The target, a pyrophosphohydrolase from Megamimivirinae: MSNNKTNFQLVGVFNKVFGHPVNTRPQTNIFTEKPNEVKLRFNLIKEEFMELQDGVEKSDMTEIADALGDLLYVVYGMGHVFGLDLDEVFNRVHVSNMSKLCENELQAQETIEYYKTLSGFENVNVGYRPSLEVPGQFVVYNIDTGKILKSKYFKLPNFADLVN

The starting design, a 71-residue minibinder: MTLQEIFDKAFANMQKRNQEYAESDFFSGEPLSELEEKVAEKLKQIKKNGEESDESDFTDEELEVIRKNAQ

Folding the sequences together gives this model.
Amino acid sequence: MSNNKTNFQLVGVFNKVFGHPVNTRPQTNIFTEKPNEVKLRFNLIKEEFMELQDGVEKSDMTEIADALGDLLYVVYGMGHVFGLDLDEVFNRVHVSNMSKLCENELQAQETIEYYKTLSGFENVNVGYRPSLEVPGQFVVYNIDTGKILKSKYFKLPNFADLVN
Amino acid sequence: MTLQEIFDKAFANMQKRNQEYAESDFFSGEPLSELEEKVAEKLKQIKKNGEESDESDFTDEELEVIRKNAQ
Repeated sequence: MSNNKTNFQLVGVFNKVFGHPVNTRPQTNIFTEKPNEVKLRFNLIKEEFMELQDGVEKSDMTEIADALGDLLYVVYGMGHVFGLDLDEVFNRVHVSNMSKLCENELQAQETIEYYKTLSGFENVNVGYRPSLEVPGQFVVYNIDTGKILKSKYFKLPNFADLVN
Repeated sequence: MTLQEIFDKAFANMQKRNQEYAESDFFSGEPLSELEEKVAEKLKQIKKNGEESDESDFTDEELEVIRKNAQ
């Protein structure tokens, strides 16, 4: 069995040790039952974002690193308070983001044909290429600008089972 | 703004919406709906043909699409 914990799981340990909530089910009533907890968790993120902003304004790499680490920590903390499995949420977001690529050459060819019929692409030269980064997948792109275009088969993430 | 200027602006904005959606790396904006694509095709043909057109060439739903996209 794996001995490694994810960042989300590590923050869960912190929450347990220090008496913060660790919920395994979505807390759909939290907005009415614990509004001060919602406000606290939002404000923690806001405070660390402000520290990140300050670090960027000062060009301070140490402050930026600290603020980014703290942002991860308080974001994962809020996930435990709300009962949102952020390991699974992040995985679904990642799968969705990667679905911008075409899974095979047929999908790439179909995606090119799709753009020929799409408003705004009447004069855009659309091509495809194999992805060097993800073997077996294909990138559809604007040949003239190099901008990557979404696959026709791009899928938004679905969280319905995680938030109900 | 003339009616034709409104039509041209809506068409340009609809094209821009599709382009921005297609190129976005993150979840922002929406592609045109099926109804919106039909409206965009009508506007495209009007512009391409240089023909005179007015509100009677569109349903009330289609005019609402034009109004929203001409803002």

The site is mostly loop. The binder's first helix lies against target Tyr115 and the stretch from Leu118 to Glu122, which offers hydrophobic side chains, exposed backbone and a negative charge. The end of that helix and the loop after it meet target Leu149 and three lysines, Lys100, Lys147 and Lys150. The binder's second helix reaches target Ser119 and Glu122. Every target residue named here is numbered above 90, so lower numbers always belong to the binder.

All structures and outcomes below are computed predictions, and none is a laboratory measurement. Each trial makes one or more swaps in the baseline, the best design so far, and is compared with it.

## Trial 1: Positions 18, 22, 24 and 40

When Asn18 to Trp, Ala22 to Gly, Ser24 to Gln and Ala40 to Val are applied, binding is predicted to weaken sharply. In the baseline, Asn18 rests on target Leu118 and hydrogen bonds to the Ser119 backbone, while Ala22 fits against target Tyr115 and Phe121. The Ser24 backbone bonds to target Lys150, and Ala40 only grazes Ser119.

The variant cannot be placed reliably on the target, so its contacts are unknown. Tryptophan may be too bulky, and glycine both removes a packing methyl group and tends to loosen a helix, but no single swap can be blamed. The baseline stays.

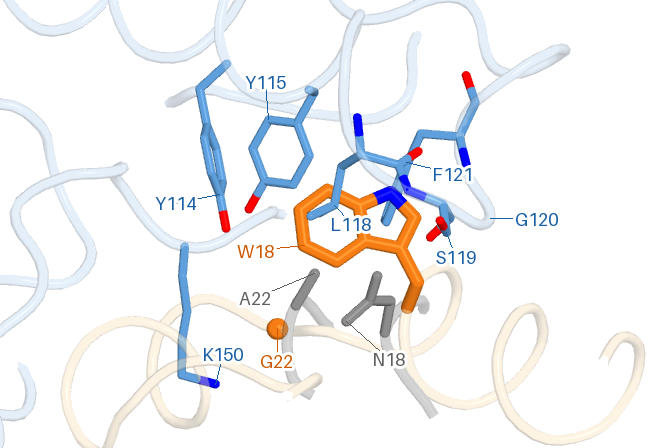
Asn18 to Trp and Ala22 to Gly, overlaid on the baseline pose near target Tyr115, Leu118 and Phe121, with old side chains gray, new ones orange and target residues blue. Only one of the repeated predictions is pictured each time, with dashes for its possible hydrogen bonds; the text follows the consensus of the predictions, so the two can differ.

## Trial 2: Position 15

With Gln15 to Thr, the modelled complex stays about as strong as before. Gln15, in the first helix, lies against target Gly120 and hydrogen bonds to Glu122. The shorter threonine loses that bond but touches both Ser119 and Gly120, so the added packing may offset the loss. The swap is not carried forward.

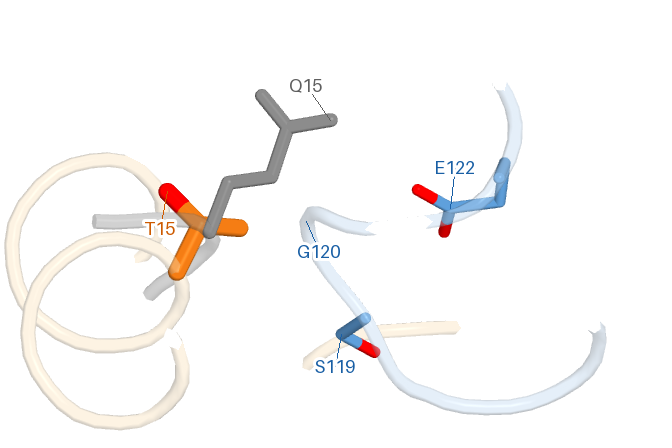
Gln15 to Thr beside target Ser119, Gly120 and Glu122.

## Trial 3: Position 44

Lys44 to Tyr is a predicted gain for binding. From the second helix, lysine packs against target Glu122 and forms a salt bridge with it, whereas tyrosine keeps only the packing. Elsewhere, Glu37 loses its hydrogen bond to target Ser119, but the binder's loop engages further: the Phe26 backbone bonds to target Lys150, and Phe27 meets target Val93.

Exposed salt bridges are often worth little because water competes for both charges. A broad, less flexible ring may seat the binder better. This variant becomes the baseline.

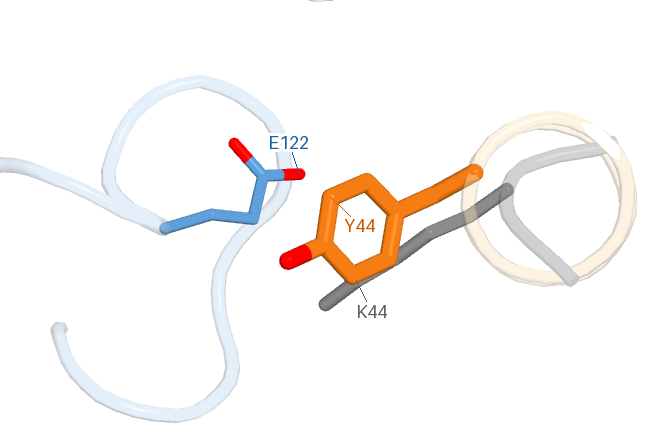
Lys44 to Tyr beside target Glu122.

## Trial 4: Positions 15, 18, 23 and 26

When Gln15 to Tyr, Asn18 to His, Glu23 to Trp and Phe26 to Thr are made together, the hold on the target is expected to weaken greatly. No dependable bound structure emerges. The swaps replace the two amides that bond to target Glu122 and Ser119, and remove the charge with which Glu23 pairs with target Lys147. Phe26 bonds through its backbone, as threonine could in principle. Lost polar contacts and added bulk are plausible causes, and none of the swaps is kept.

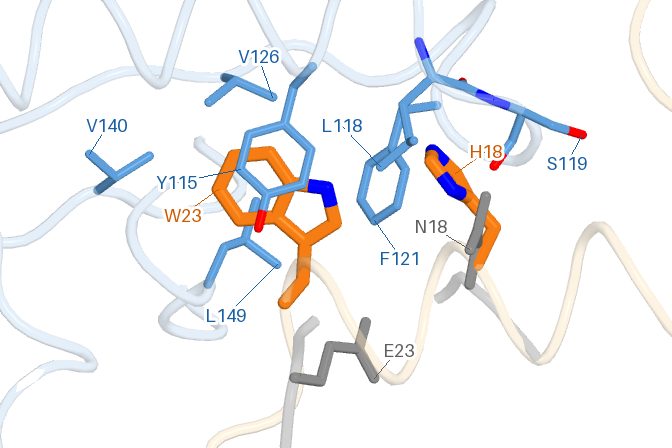
Glu23 to Trp and Asn18 to His, overlaid on the baseline pose near target Leu118, Ser119, Phe121 and Leu149.

## Trial 5: Positions 18 and 19

Owing to Asn18 to Met and Gln19 to Asp, the predicted complex weakens severely. The original amides hydrogen bond to the target backbone, Asn18 at Ser119 and Gln19 at Gly120. Neither methionine nor charged aspartate has a side-chain hydrogen bond donor, which may be why the variant finds no clear placement. The baseline is unchanged.

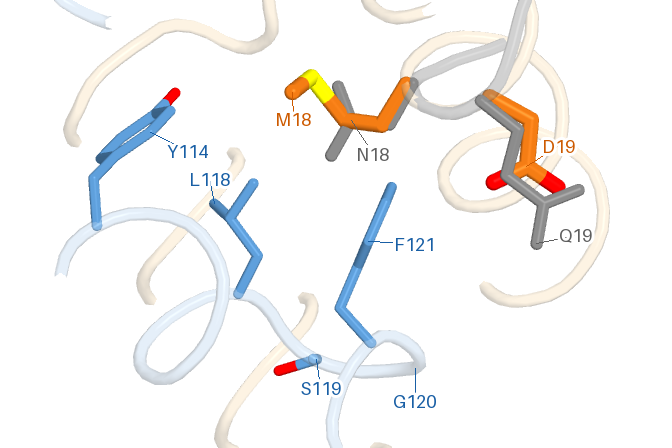
Asn18 to Met and Gln19 to Asp beside target Leu118, Ser119, Gly120 and Phe121.

## Trial 6: Position 21

Tyr21 to Arg is a large loss for predicted binding. Tyr21, late in the first helix, lies against target Lys150 and also bonds to it through the backbone. With arginine, the binder's position becomes too uncertain to assign contacts. A likely reason is that an aromatic ring suits the lysine's long side chain, while a second positive charge repels it. Tyr21 stays.

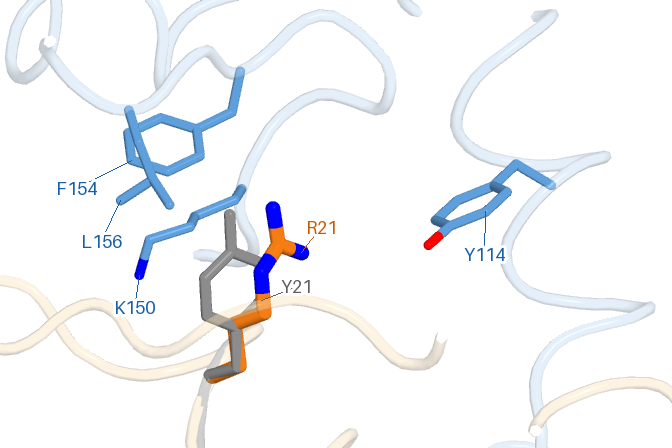
Tyr21 to Arg beside target Lys150, Phe154 and Leu156.

## Trial 7: Position 19

When Gln19 to Leu is applied, modelled contact with the target weakens. Leucine preserves the packing against target Gly120 and Phe121 but cannot make glutamine's hydrogen bond to the Gly120 backbone. Glu37 regains its bond to target Ser119, while Phe26 loses its bond to Lys150. The comparison suggests that filling this space is not enough and that the amide itself contributes. Gln19 is retained.

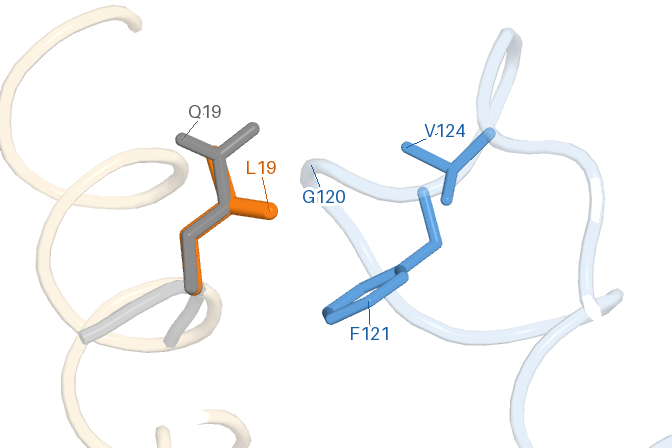
Gln19 to Leu beside target Gly120, Phe121 and Val124.

## Trial 8: Positions 15, 18, 21 and 27

Owing to Gln15 to Met, Asn18 to Ser, Tyr21 to Ala and Phe27 to Ser, the complex is computed to be far weaker. Two amides go, along with two rings: Tyr21 on target Lys150, and Phe27 on the hydrophobic patch of target Val93, Phe154 and Pro157. Alanine and serine probably cannot cover those surfaces, though there is no trustworthy bound structure in which to check. The set is dropped.

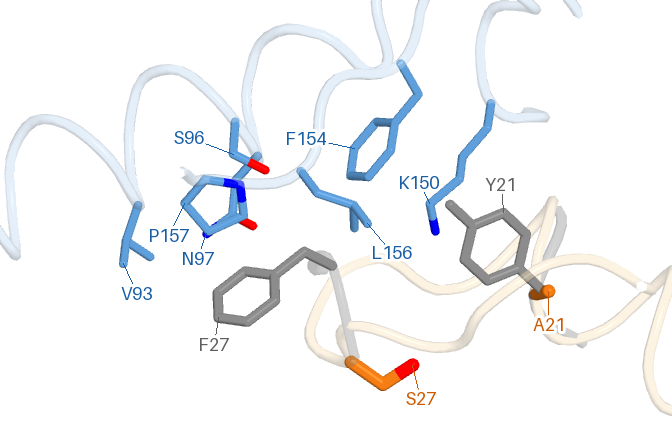
Phe27 to Ser and Tyr21 to Ala, overlaid on the baseline pose near target Val93, Lys150, Phe154 and Pro157.

## Trial 9: Positions 27, 41, 67 and 69

The combination of Phe27 to His, Glu41 to Phe, Arg67 to Tyr and Asn69 to Phe is a gain for modelled binding. His27 gives up target Val93 but keeps a ring against Phe154 and Pro157, and its backbone now bonds to target Asn97. Phe41, in the second helix, just brushes target Ser119, where Glu41 has no lasting contact. Glu37 recovers its hydrogen bond to that serine.

Positions 67 and 69, in the third helix, have no stable contact before or after. The new hydrogen bonds could explain the gain, but no swap is isolated. All four enter the baseline.

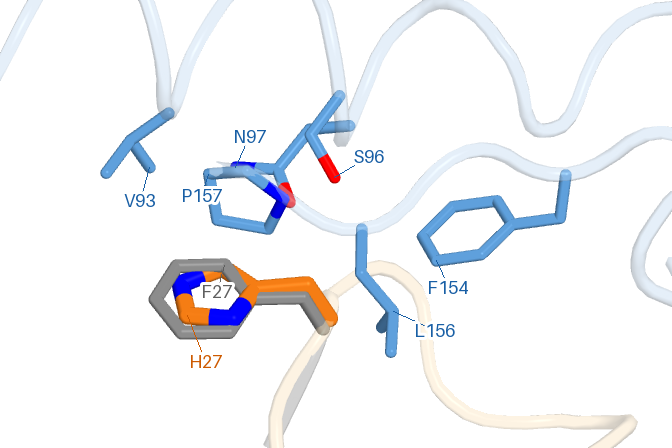
Phe27 to His beside target Val93, Asn97, Phe154 and Pro157.

## Trial 10: Positions 11 and 38

When Phe11 to Leu and Lys38 to Ser are applied, binding is expected to strengthen. Phe11, in the first helix, only skims target Glu122, and leucine loses even that. Position 38, in the second helix, has no steady partner with either residue. Its neighbor Glu37 gains packing against target Ser119, but the contacts do not clearly explain the improvement. Both swaps are carried forward.

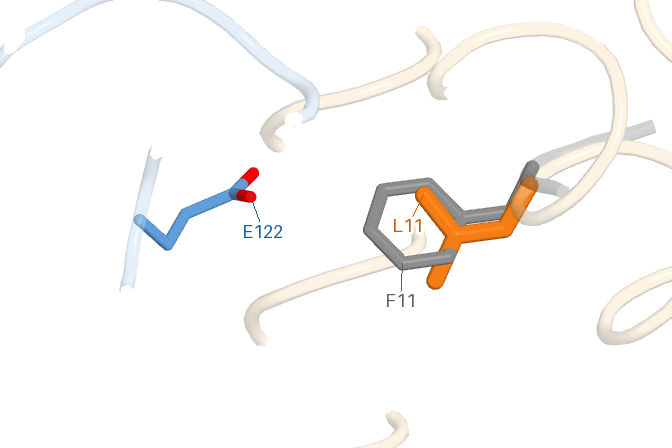
Phe11 to Leu with target Glu122.

## Trial 11: Positions 18, 21, 22 and 44

Owing to Asn18 to Phe, Tyr21 to Glu, Ala22 to Asp and Tyr44 to His, the modelled complex weakens drastically, and its arrangement is uncertain. Aspartate would bring a charge to where Ala22 meets the rings of target Tyr115 and Phe121, and phenylalanine cannot reproduce the Asn18 bond to Ser119. Glutamate might seem a natural partner for target Lys150, but any such attraction fails to rescue this combination. The baseline holds.

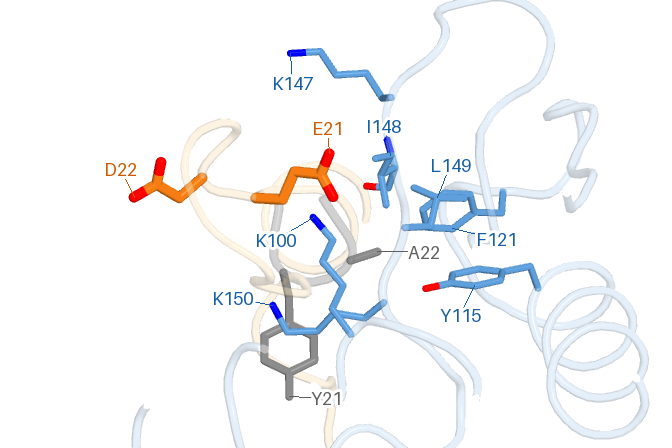
Tyr21 to Glu and Ala22 to Asp, overlaid on the baseline pose near target Tyr115, Phe121 and Lys150.

## Trial 12: Positions 15, 18, 23 and 41

Together, Gln15 to Ala, Asn18 to Thr, Glu23 to Val and Phe41 to Tyr are a heavy predicted loss for binding. Ala15 loses the bond to target Glu122 and hardly reaches Gly120. Thr18 touches target Leu118 and Phe121 but lacks the bond to Ser119. Val23 exchanges contacts with target Lys100 and Lys147 for a backbone bond to Lys150, and Tyr41 makes no lasting contact.

The binder's loop also changes partners. Ser24 moves from target Lys150 to Ile148 and Leu149, Asp25 loses its salt bridge to Lys100, and Phe26 releases Lys150. The new contacts apparently do not repay the old ones, and the swaps are discarded.

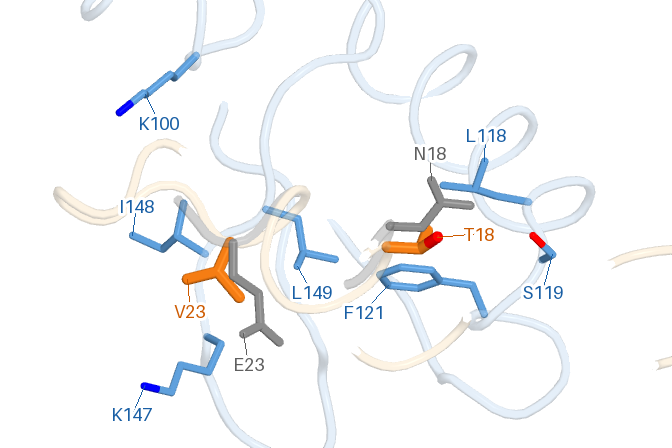
Glu23 to Val and Asn18 to Thr beside target Lys100, Leu118, Phe121 and Lys147.

## Trial 13: Positions 22 and 44

When Ala22 to Leu and Tyr44 to Arg are introduced, the interface is predicted to weaken. Leu22 keeps alanine's contacts with target Tyr115, Phe121 and the Lys150 backbone, and Arg44 adds a salt bridge to the packing on target Glu122. However, Gln15 loses its bond to Glu122 and Asn18 comes off Leu118, while packing shifts around Gln15, Glu23 and Glu37. Leucine may nudge the helix, or arginine may compete with Gln15 for the glutamate. Neither swap is kept.

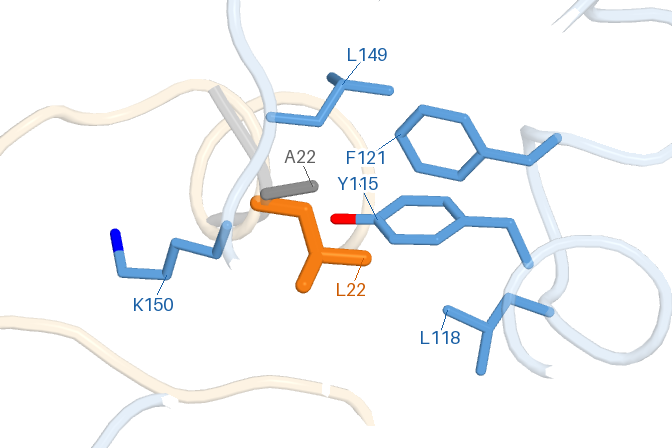
Ala22 to Leu beside target Tyr115, Leu118, Phe121 and Lys150.

## Trial 14: Position 25

Owing to Asp25 to Tyr, the computed complex weakens. In the binder's loop, Asp25 forms a salt bridge with target Lys100, while tyrosine offers that lysine only a backbone hydrogen bond. Glu23 also loses its bond to Lys100. New contacts from Tyr21 to target Phe154 and from Ser24 to Lys150 do not compensate, which suggests that this charge pair is useful. Asp25 remains.

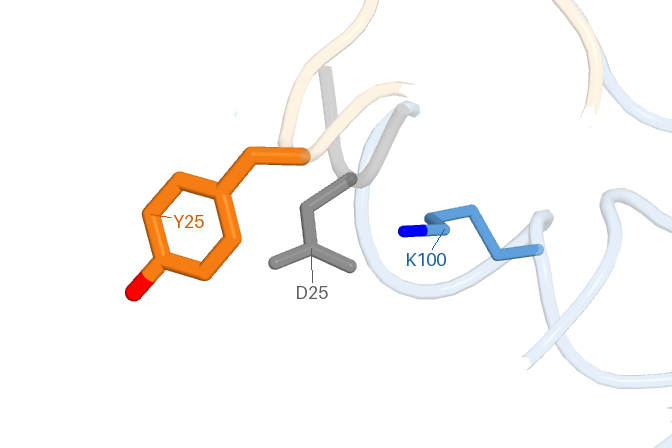
Asp25 to Tyr beside target Lys100.

## Trial 15: Positions 27 and 44

His27 to Phe with Tyr44 to Lys, restoring two starting residues, is a major loss for predicted binding. Phe27 holds none of histidine's contacts with target Asn97, Phe154 and Pro157. Lys44 forms a salt bridge with target Glu122 but no longer packs against it. Gln15 also loses its bond to Glu122, and Gln19 lets go of Gly120.

Phe27 does reach its patch in the earlier baseline containing Tyr44, so its contacts seem to depend on the rest of the binder. His27 and Tyr44 stay.

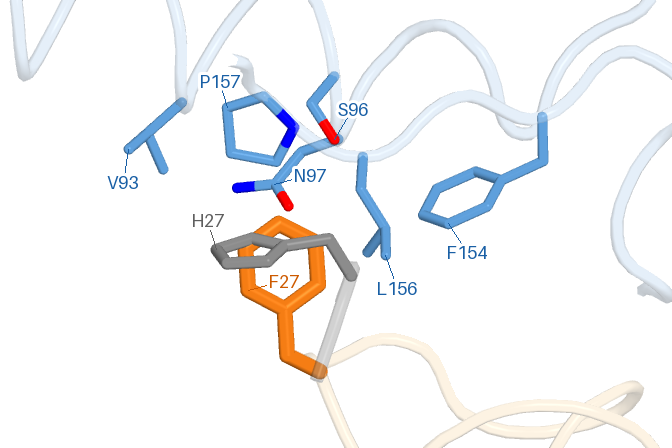
His27 to Phe beside target Asn97, Phe154 and Pro157.

## Trial 16: Positions 21 and 40

When Tyr21 to Asp and Ala40 to Gln are applied, binding is expected to fall steeply. The variant has no convincing position on the target. Aspartate removes the ring from target Lys150, and glutamine may crowd the spot where Ala40 approaches Ser119. Positive, negative and small replacements for Tyr21 all accompany large losses, pointing to the ring's importance, although only arginine is tested alone. Neither swap is adopted.

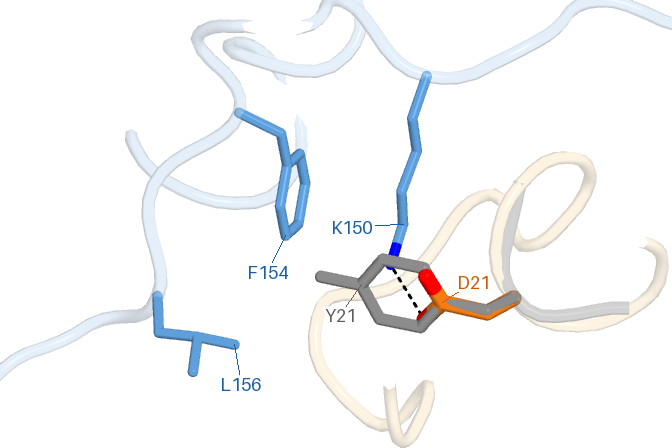
Tyr21 to Asp beside target Lys150, Phe154 and Leu156.

## The resulting design

The best design overall is the baseline from trial 10: MTLQEIFDKALANMQKRNQEYAESDFHSGEPLSELEESVAFKLYQIKKNGEESDESDFTDEELEVIYKFAQ

It carries Phe11 to Leu, Phe27 to His, Lys38 to Ser, Glu41 to Phe, Lys44 to Tyr, Arg67 to Tyr and Asn69 to Phe. Its predicted binding is far better than the starting design's, and its interface is modelled with confidence.

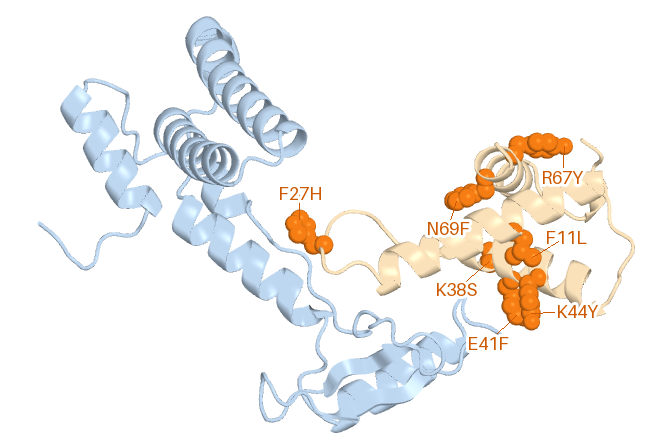
The whole final complex, with the target pale blue, the binder pale orange and side chains that differ from the start as orange spheres.

## What this target wants

The predictions favor a first helix that presents amides to the target's loop backbone, with Asn18 at Ser119 and Gln19 at Gly120. The evidence is direct for Gln19, whereas Asn18 changes only alongside other residues. They also favor an aromatic Tyr21 against target Lys150 and, less certainly, a small nonpolar Ala22 against Tyr115 and Phe121. Position 15 accepts threonine as well as glutamine.

In the binder's loop, the preferred arrangement has backbone bonds to target Lys100 and Lys150, an acidic Asp25 at Lys100, and a ring at position 27 on Phe154 and Pro157, histidine in the best design. In the second helix, Glu37 bonds to target Ser119, and tyrosine is favored over lysine at position 44.

The predictions argue against removing the ring at 21, the amides at 18 and 19 or the charge at 25. They also discourage placing a positive residue at 44 simply because target Glu122 is negative: every comparison that involves that salt bridge favors the design with tyrosine.